The binder covered a patch of short strands and loops, with a helix along one edge, on a transcription factor zinc-finger domain-containing protein from Verrucomicrobiaceae. Exposed hydrophobic side chains sat there among serines and charged residues.

Target sequence: MKVSTHTCPVCGFDQLKEAPRSKSGSASFEICPACGFQFGVSDDDDGLTYDEWREDWITRGMEWSSRGIKTPRGWKPEALLKSVLKKKK

Starting binder, a 71-residue minibinder: DLDYSKYVLIAFYIYLKDKNGNEYVITFDEIVPKSLAKIIIRYTTSMIEEIARKNPEIVSVEVQPRKIKLR

Predicted complex (target, then binder):
């Protein structure tokens, strides 16, 4: 297993390097480059849920958060977000 | 000899851009106690950001930490 990717549960970005939580429940501390949520900090330390962060990120226009990691070609936040929101219903 | 159950590897990826538009990625890691991982991530990030802010050649800094399970 040379390279694995994971989907952000907040915004649906599918190129996370680590699962947000390991099998033991331990946070990755990875910052999603799309929405800016930091797993283990935004939730555990700051008390925000994925839904709360998502709502704020949508209100801010669903902009790409990272300045150092480039936006992948063809990144379509609305489409990825629809997939995340469908699973809630 | 290291008790892996109490330690994690914290990898830092530091994305820099200078005023000429050149982009750099600096990486390093540390093995730290699990109980100190959050504190070390926050302090290290803040120190890197402060160092970059004080350097007039640096126009952008972004610190991307990752916690990696030891074996």

Every structure and every effect on binding described here came from computation, not experiment.

In the starting model, the binder's third strand ran along the patch, making backbone hydrogen bonds to target Ser28 and Arg67, while its first helix rested on target Phe29. Each variant carried two mutations on the parent sequence, meaning the best design up to that point.

The first variant changed binder Val8 to Glu in the first strand and Lys69 to Arg in the loop near the C-terminus. Neither old residue had a lasting contact with the target. Introducing the pair was predicted to raise binding, and both mutations were kept. Arg69 formed a salt bridge with target Glu18, hydrogen-bonded to the backbone of Ala19 and Ser26, and lay against Ser28, while Glu8 found no steady partner. Arginine's broad guanidinium group can serve several acceptors at once, a plausible explanation, although it was not tested alone.

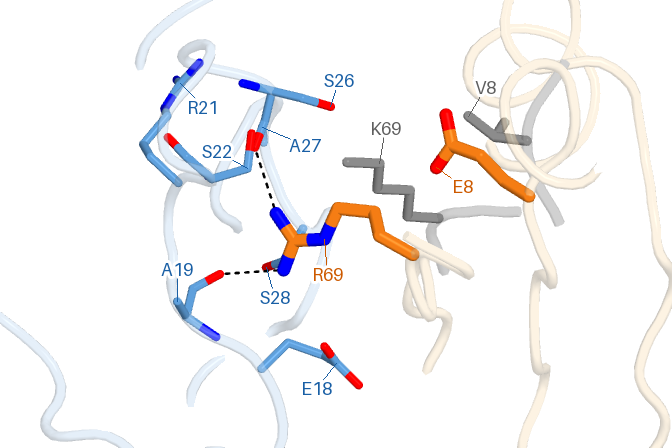
Binder Lys69 to Arg and Val8 to Glu near target Glu18, Ala19 and Ser26, with old side chains gray, new ones orange and target residues blue. The close-ups each come from a single predicted structure, whose polar contacts are dashed; the discussion ignores those that don't recur across predictions.

Next came Leu36 to Asn, at a loop position with no steady target contact, and Lys38 to Ser in the first helix. The lysine had leaned on target Phe29 and formed a salt bridge with Asp45. Carrying both, the design was predicted to be a stronger binder and became the parent sequence. Ser38 still touched Phe29 and now hydrogen-bonded to Asp45. Elsewhere, binder Glu8 and Lys67 gained hydrogen bonds to target Ser26, and binder Arg66 lost contact with target Glu18. A shorter side chain at 38 may have let the binder settle differently.

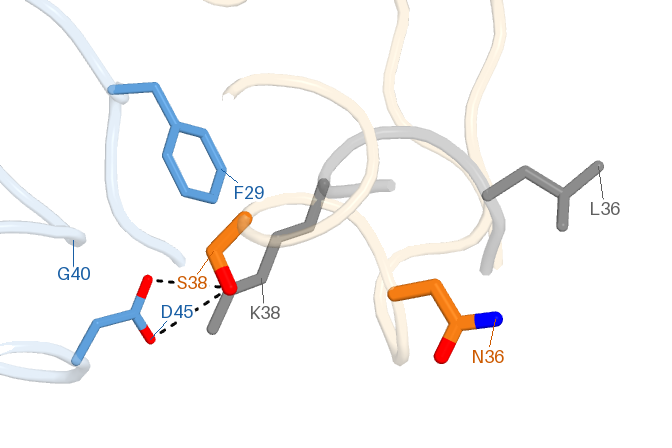
Binder Lys38 to Ser and Leu36 to Asn, with target Phe29, Gly40 and Asp45.

Arg42 to Glu was then paired with Glu62 to Asp. Arg42, in the helix, had a salt bridge to target Asp45, and Glu62, in the third strand, hydrogen-bonded to target Ser66 and the backbone of Arg67 and Gly68. The modelled complex appeared far less stable than the parent's, and the binder could not be placed reliably. Charge repulsion from Asp45 or the shorter reach of aspartate could have been responsible.

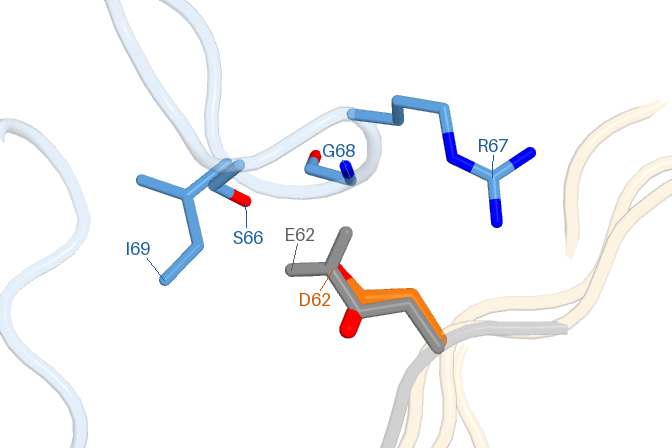
Binder Glu62 to Asp overlaid on the parent's pose, beside target Ser66, Arg67 and Gly68.

Another variant combined Arg42 to Glu with Ile10 to Met, at a first-strand residue that only grazed target Phe29. Against the parent sequence, it lost heavily on predicted binding, with no dependable docking arrangement. The repeat cast suspicion on putting an acid opposite target Asp45, without clearing the methionine.

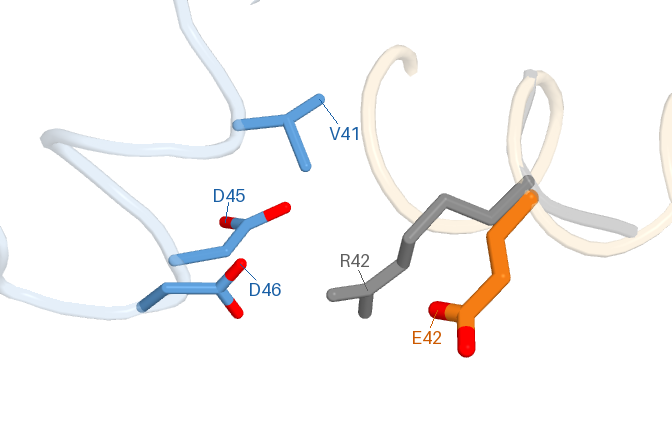
Binder Arg42 to Glu on the parent's pose, near target Val41, Asp45 and Asp46.

Arg42 to Ile came with Gln64 to Ser, replacing the partner of target Asp45 and a third-strand residue that lay across target Ile31 and Ile69. This variant's computed binding was far weaker, and its contacts were uncertain. Isoleucine cannot form a salt bridge, and serine was probably too short to span the two target isoleucines.

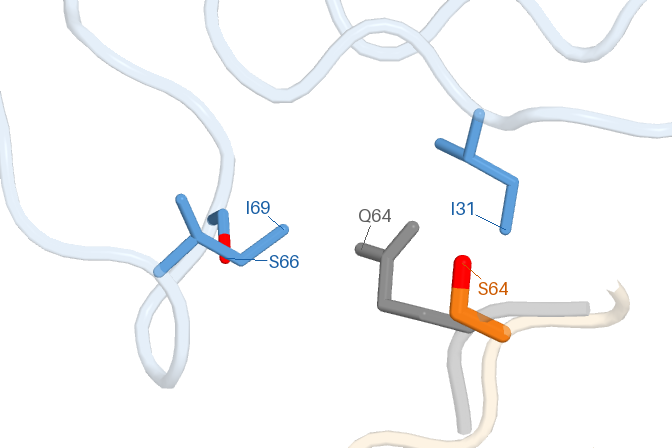
Binder Gln64 to Ser on the parent's pose, with target Ile31 and Ile69.

Glu62 to Tyr and Lys67 to Tyr altered both ends of the third strand. Glu62 had held the target loop around Ser66, while Lys67 hydrogen-bonded to target Ser26 and Ala27 and paired its backbone with Ser28. Introducing the tyrosines was predicted to lower binding sharply. No trustworthy pose emerged, but bulky rings may have fitted poorly so close to the target's backbone.

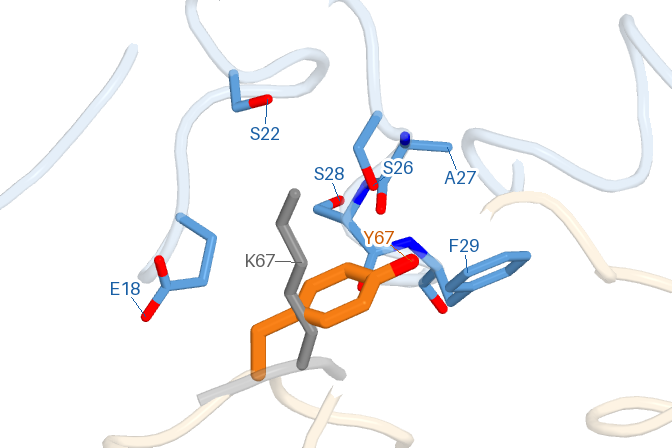
Binder Lys67 to Tyr on the parent's pose, beside target Ser26, Ala27 and Ser28.

Arg42 to Gln and Gln64 to Glu revisited the residues facing target Asp45 and the Ile31 and Ile69 pair. With these mutations, the design was expected to be a much weaker binder, and its position on the target was unresolved. Glutamate is about the size of glutamine, so any cost at 64 probably came from setting a charge against hydrophobic groups. The lost positive charge at 42 was an equally reasonable suspect.

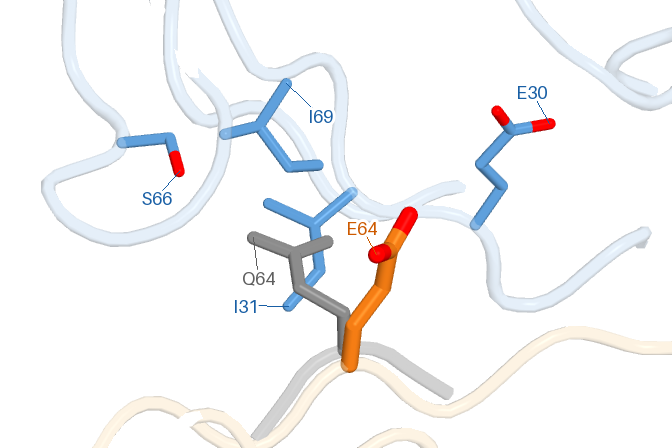
Binder Gln64 to Glu on the parent's pose, near target Glu30, Ile31 and Ile69.

Tyr15 to Leu and Glu62 to Ser both concerned one target loop, where Tyr15, from the first strand, rested on Gly68 and Ile69 and Glu62 supplied hydrogen bonds. The predicted complex looked far less stable and had no well-defined geometry. Both replacements were smaller and may have left that loop unsupported.

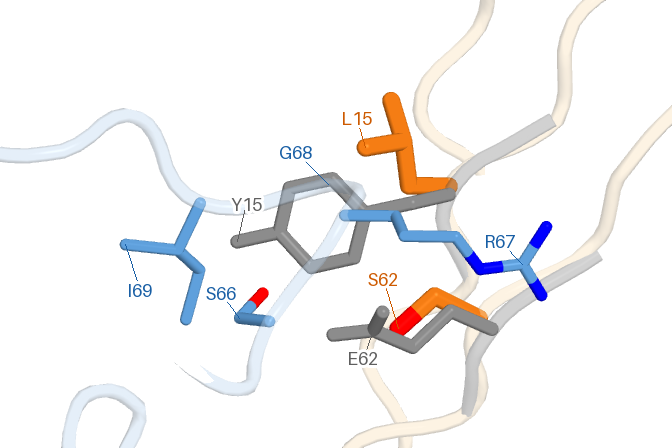
Binder Glu62 to Ser and Tyr15 to Leu on the parent's pose, with target Ser66 through Ile69.

Gln64 to Lys and Arg66 to Asn followed in the third strand. Gln64 had covered the target isoleucines, and Arg66 had lain against target Lys17 and Glu30. This pair lost to the parent sequence by a wide margin in predicted binding, leaving no reliable contacts to inspect. A charge beside the isoleucines and reduced reach at 66 were both plausible causes.

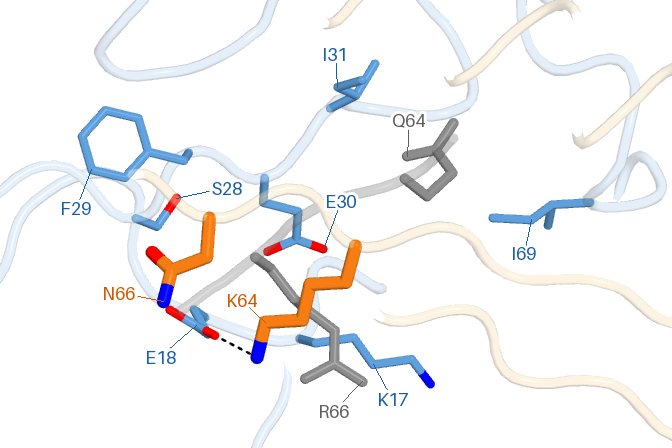
Binder Gln64 to Lys and Arg66 to Asn, with target Lys17, Glu30, Ile31 and Ile69.

Ile41 to Met changed a helix residue touching target Phe29, and Arg66 to Glu reversed the charge next to target Lys17 and Glu30. Modelled binding was far weaker than the parent's, and the binder had no convincing placement. Glu66 may have been repelled by target Glu30 and nearby Glu18, while flexible methionine may have fitted the ring less snugly.

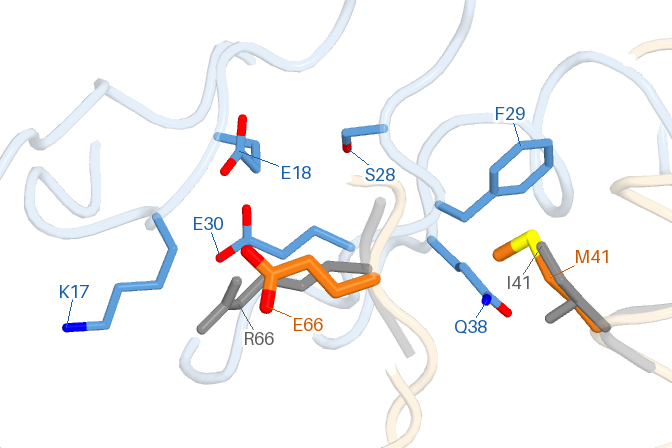
Binder Arg66 to Glu and Ile41 to Met on the parent's pose, near target Lys17, Phe29 and Glu30.

Glu8 to Asn and Lys67 to Ile replaced two side chains that hydrogen-bonded to target Ser26. Introducing them was predicted to reduce binding greatly. With the pose uncertain, one could only infer that a branched hydrophobic residue suited this polar loop poorly, or that Asn8 fell short of it.

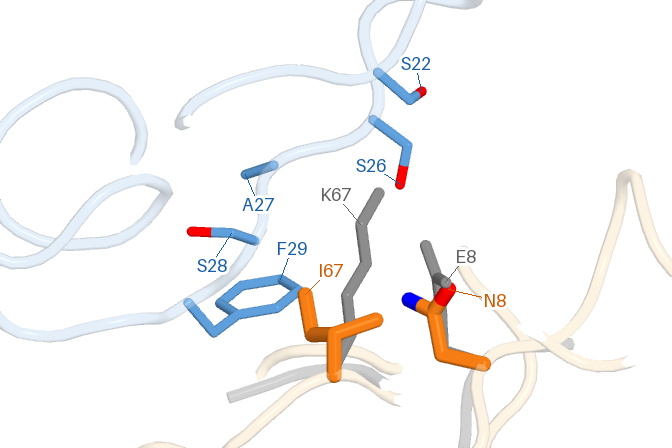
Binder Lys67 to Ile and Glu8 to Asn on the parent's pose, with target Ser26, Ala27 and Ser28.

Ser38 to Trp was tried with Lys67 to His. The serine had contacted target Phe29 and Asp45, and the lysine the target stretch from Ser26 to Ser28. Carrying both rings, the design was computed to be a far weaker binder, with no settled binding mode. Crowding at either site could have explained it.

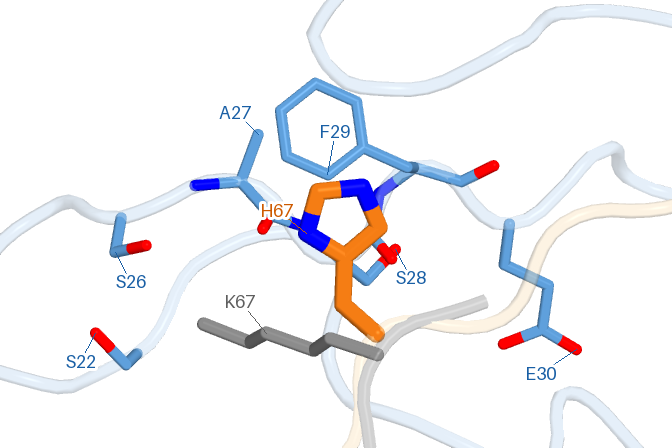
Binder Lys67 to His on the parent's pose, beside target Ser26 through Phe29.

Ala37 to Phe enlarged a helix residue that sat against target Phe29, and Lys67 to Asn shortened the side chain reaching target Ser26 and Ala27. The complex appeared much less stable in the prediction, which gave no credible arrangement. There may have been no room for phenylalanine, though the asparagine's share could not be separated.

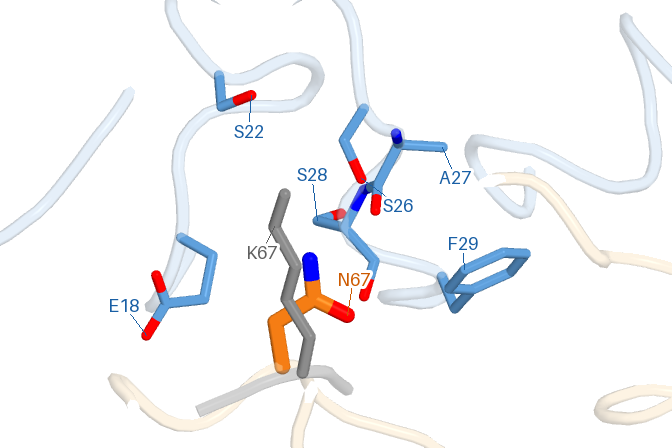
Binder Lys67 to Asn on the parent's pose, near target Ser26, Ser28 and Phe29.

Glu30 to Gln, at a second-strand binder position without a steady target contact, accompanied Lys67 to Ser, again replacing the lysine bonded to target Ser26 and Ala27. Against the parent sequence, this variant won on predicted binding, and both mutations were carried forward. Ser67 gave up those hydrogen bonds but kept the backbone pairing and packing with target Ser28. Binder Arg69 meanwhile gained packing against target Glu18 and Ser22 and added hydrogen bonding to the Ala19 backbone. The lysine was therefore dispensable here. A small serine may have made room for Arg69 in a way that Tyr, Ile, His and Asn did not, although each had come with another mutation, and Gln30 may also have helped.

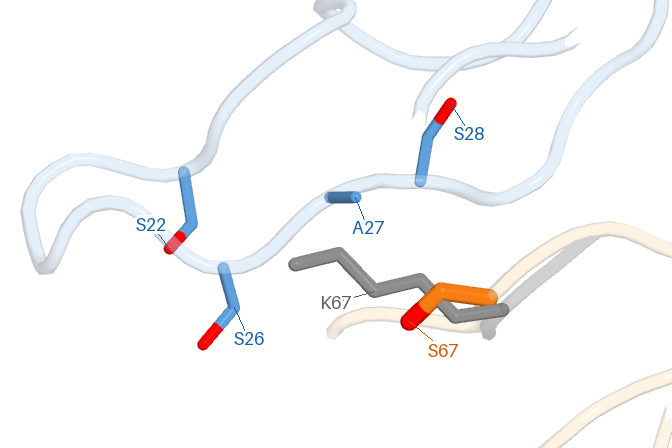
Binder Lys67 to Ser, with target Ser22, Ser26, Ala27 and Ser28.

On that new parent, Ile10 to Arg was combined with Pro65 to Ile. Ile10 had brushed target Phe29, and Pro65, in the third strand, had rested on target Ile31. The variant's predicted binding was far weaker, and no firm contacts could be assigned. Removing proline may have changed the strand's shape, or arginine may have disturbed the packing around position 10.

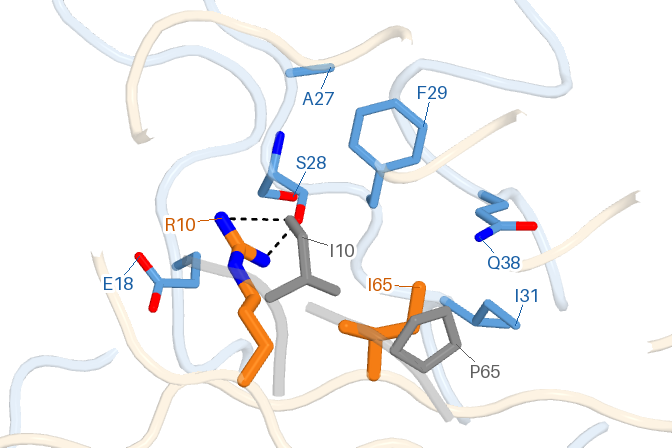
Binder Pro65 to Ile and Ile10 to Arg, with target Phe29 and Ile31.

Glu8 to Tyr and Arg42 to Asn replaced the hydrogen bond partner of target Ser26 and the salt bridge partner of target Asp45. Introducing them was expected to lower binding steeply, and the model could not locate the binder with confidence. Every replacement of Arg42 had removed its positive charge and fared badly, suggesting that the salt bridge mattered, though none was made alone.

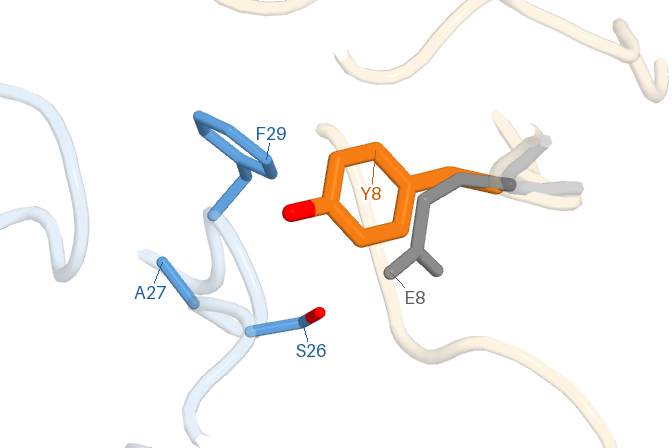
Binder Glu8 to Tyr on the parent's pose, near target Ser26, Ala27 and Phe29.

Ser38 to Arg and Arg66 to Gly changed the residue beside target Phe29 and Asp45 and the one lying on target Lys17 and Glu30. With both, the design was predicted to be a far weaker binder. Yet Arg38 looked well connected, touching target Phe29, forming salt bridges with Asp44 and Asp45, and hydrogen-bonding to the Gly40 backbone. Gly66 only skimmed target Ser28, Phe29 and Glu30, so lost packing and a more flexible strand probably contributed.

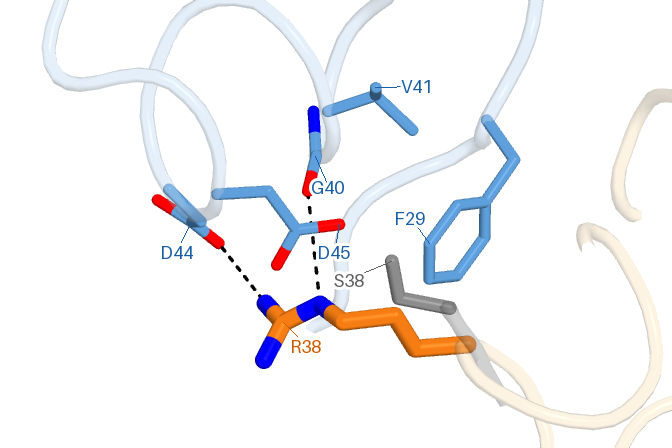
Binder Ser38 to Arg, with target Phe29, Gly40, Asp44 and Asp45.

Ser38 to Arg was also paired with Thr27 to Val, at a second-strand position with no lasting target contact. This variant lost to the parent sequence on predicted binding, plainly but less severely. Arg38 again bridged to target Asp44 and Asp45, but binder Arg69 lost its salt bridge to target Glu18, which binder Arg66 now touched. A long residue at 38 may have shifted the binder at the expense of distant contacts, consistent with the lysine and tryptophan results, though Val27 could not be excluded. The milder loss also pointed to Gly66 as an added cost in the preceding variant.

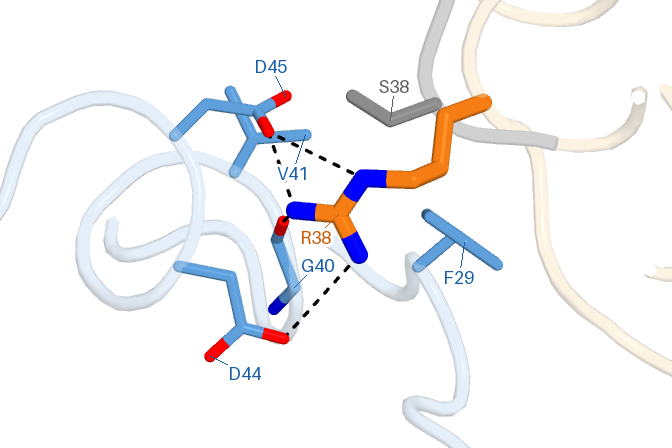
Binder Ser38 to Arg, near target Phe29, Val41, Asp44 and Asp45.

Ile68 to Phe and Arg69 to Val altered the C-terminal loop. Ile68 had made only glancing contact with target Glu18, whereas Arg69 engaged Glu18, Ala19, Ser22, Ser26 and Ser28. Computed binding for this variant was far weaker than the parent's. Phe68 still hardly reached Glu18, and Val69 merely brushed Ser22. Loss of the arginine's polar network, which valine cannot reproduce, was the likeliest reason.

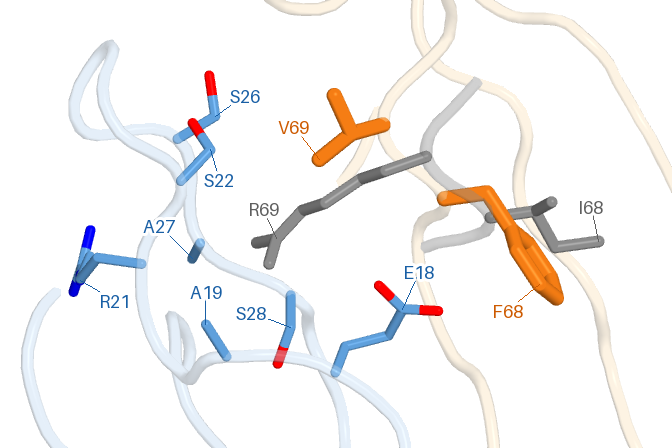
Binder Arg69 to Val and Ile68 to Phe, with target Glu18, Ala19, Ser22 and Ser26.

The best design overall was the one that added Glu30 to Gln and Lys67 to Ser to the earlier Val8 to Glu, Lys69 to Arg, Leu36 to Asn and Lys38 to Ser. Its predicted binding was far better than the starting binder's, and its interface was modelled with confidence.

Final sequence: DLDYSKYELIAFYIYLKDKNGNEYVITFDQIVPKSNASIIIRYTTSMIEEIARKNPEIVSVEVQPRSIRLR

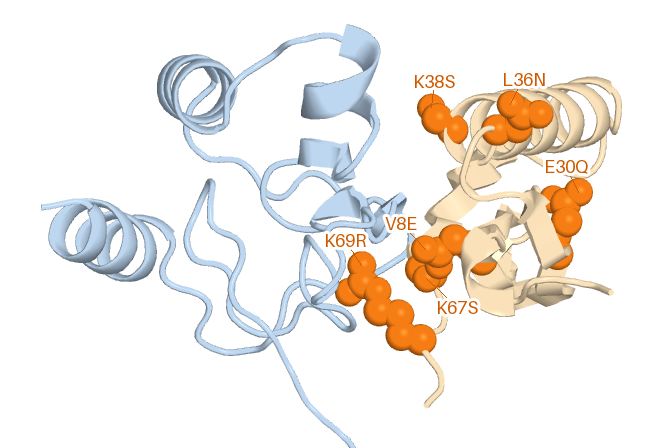
The whole final complex, with the target pale blue, the binder pale orange and side chains that differ from the start as orange spheres.

For this target, the predictions favored a binder strand anchored by backbone hydrogen bonds from Val61 to target Arg67 and from Ser67 to target Ser28. Along it they favored a glutamate at 62 for the target's Ser66 loop, uncharged Gln64 and Pro65 over target Ile31, a long arginine at 66 beside target Glu30, and a small serine at 67, followed by an arginine at 69 to reach target Glu18 and the neighboring backbone. In the helix, they favored small residues at 37 and 38 with Ile41 around target Phe29, and a positive Arg42 opposite target Asp45. Binder Glu8, Tyr15 and Glu23 completed the rim, meeting target Ser26, Ile69 and Lys70 respectively.

Because mutations came in pairs, these preferences remained inferences. The predictions went against acids at 42 or 66, charges at 64, shorter or aromatic replacements at 62, bulk at 37, 38 or 67, and trimming the arginines at 66 and 69. Extra salt bridges at one position did not ensure better predicted binding across the whole interface.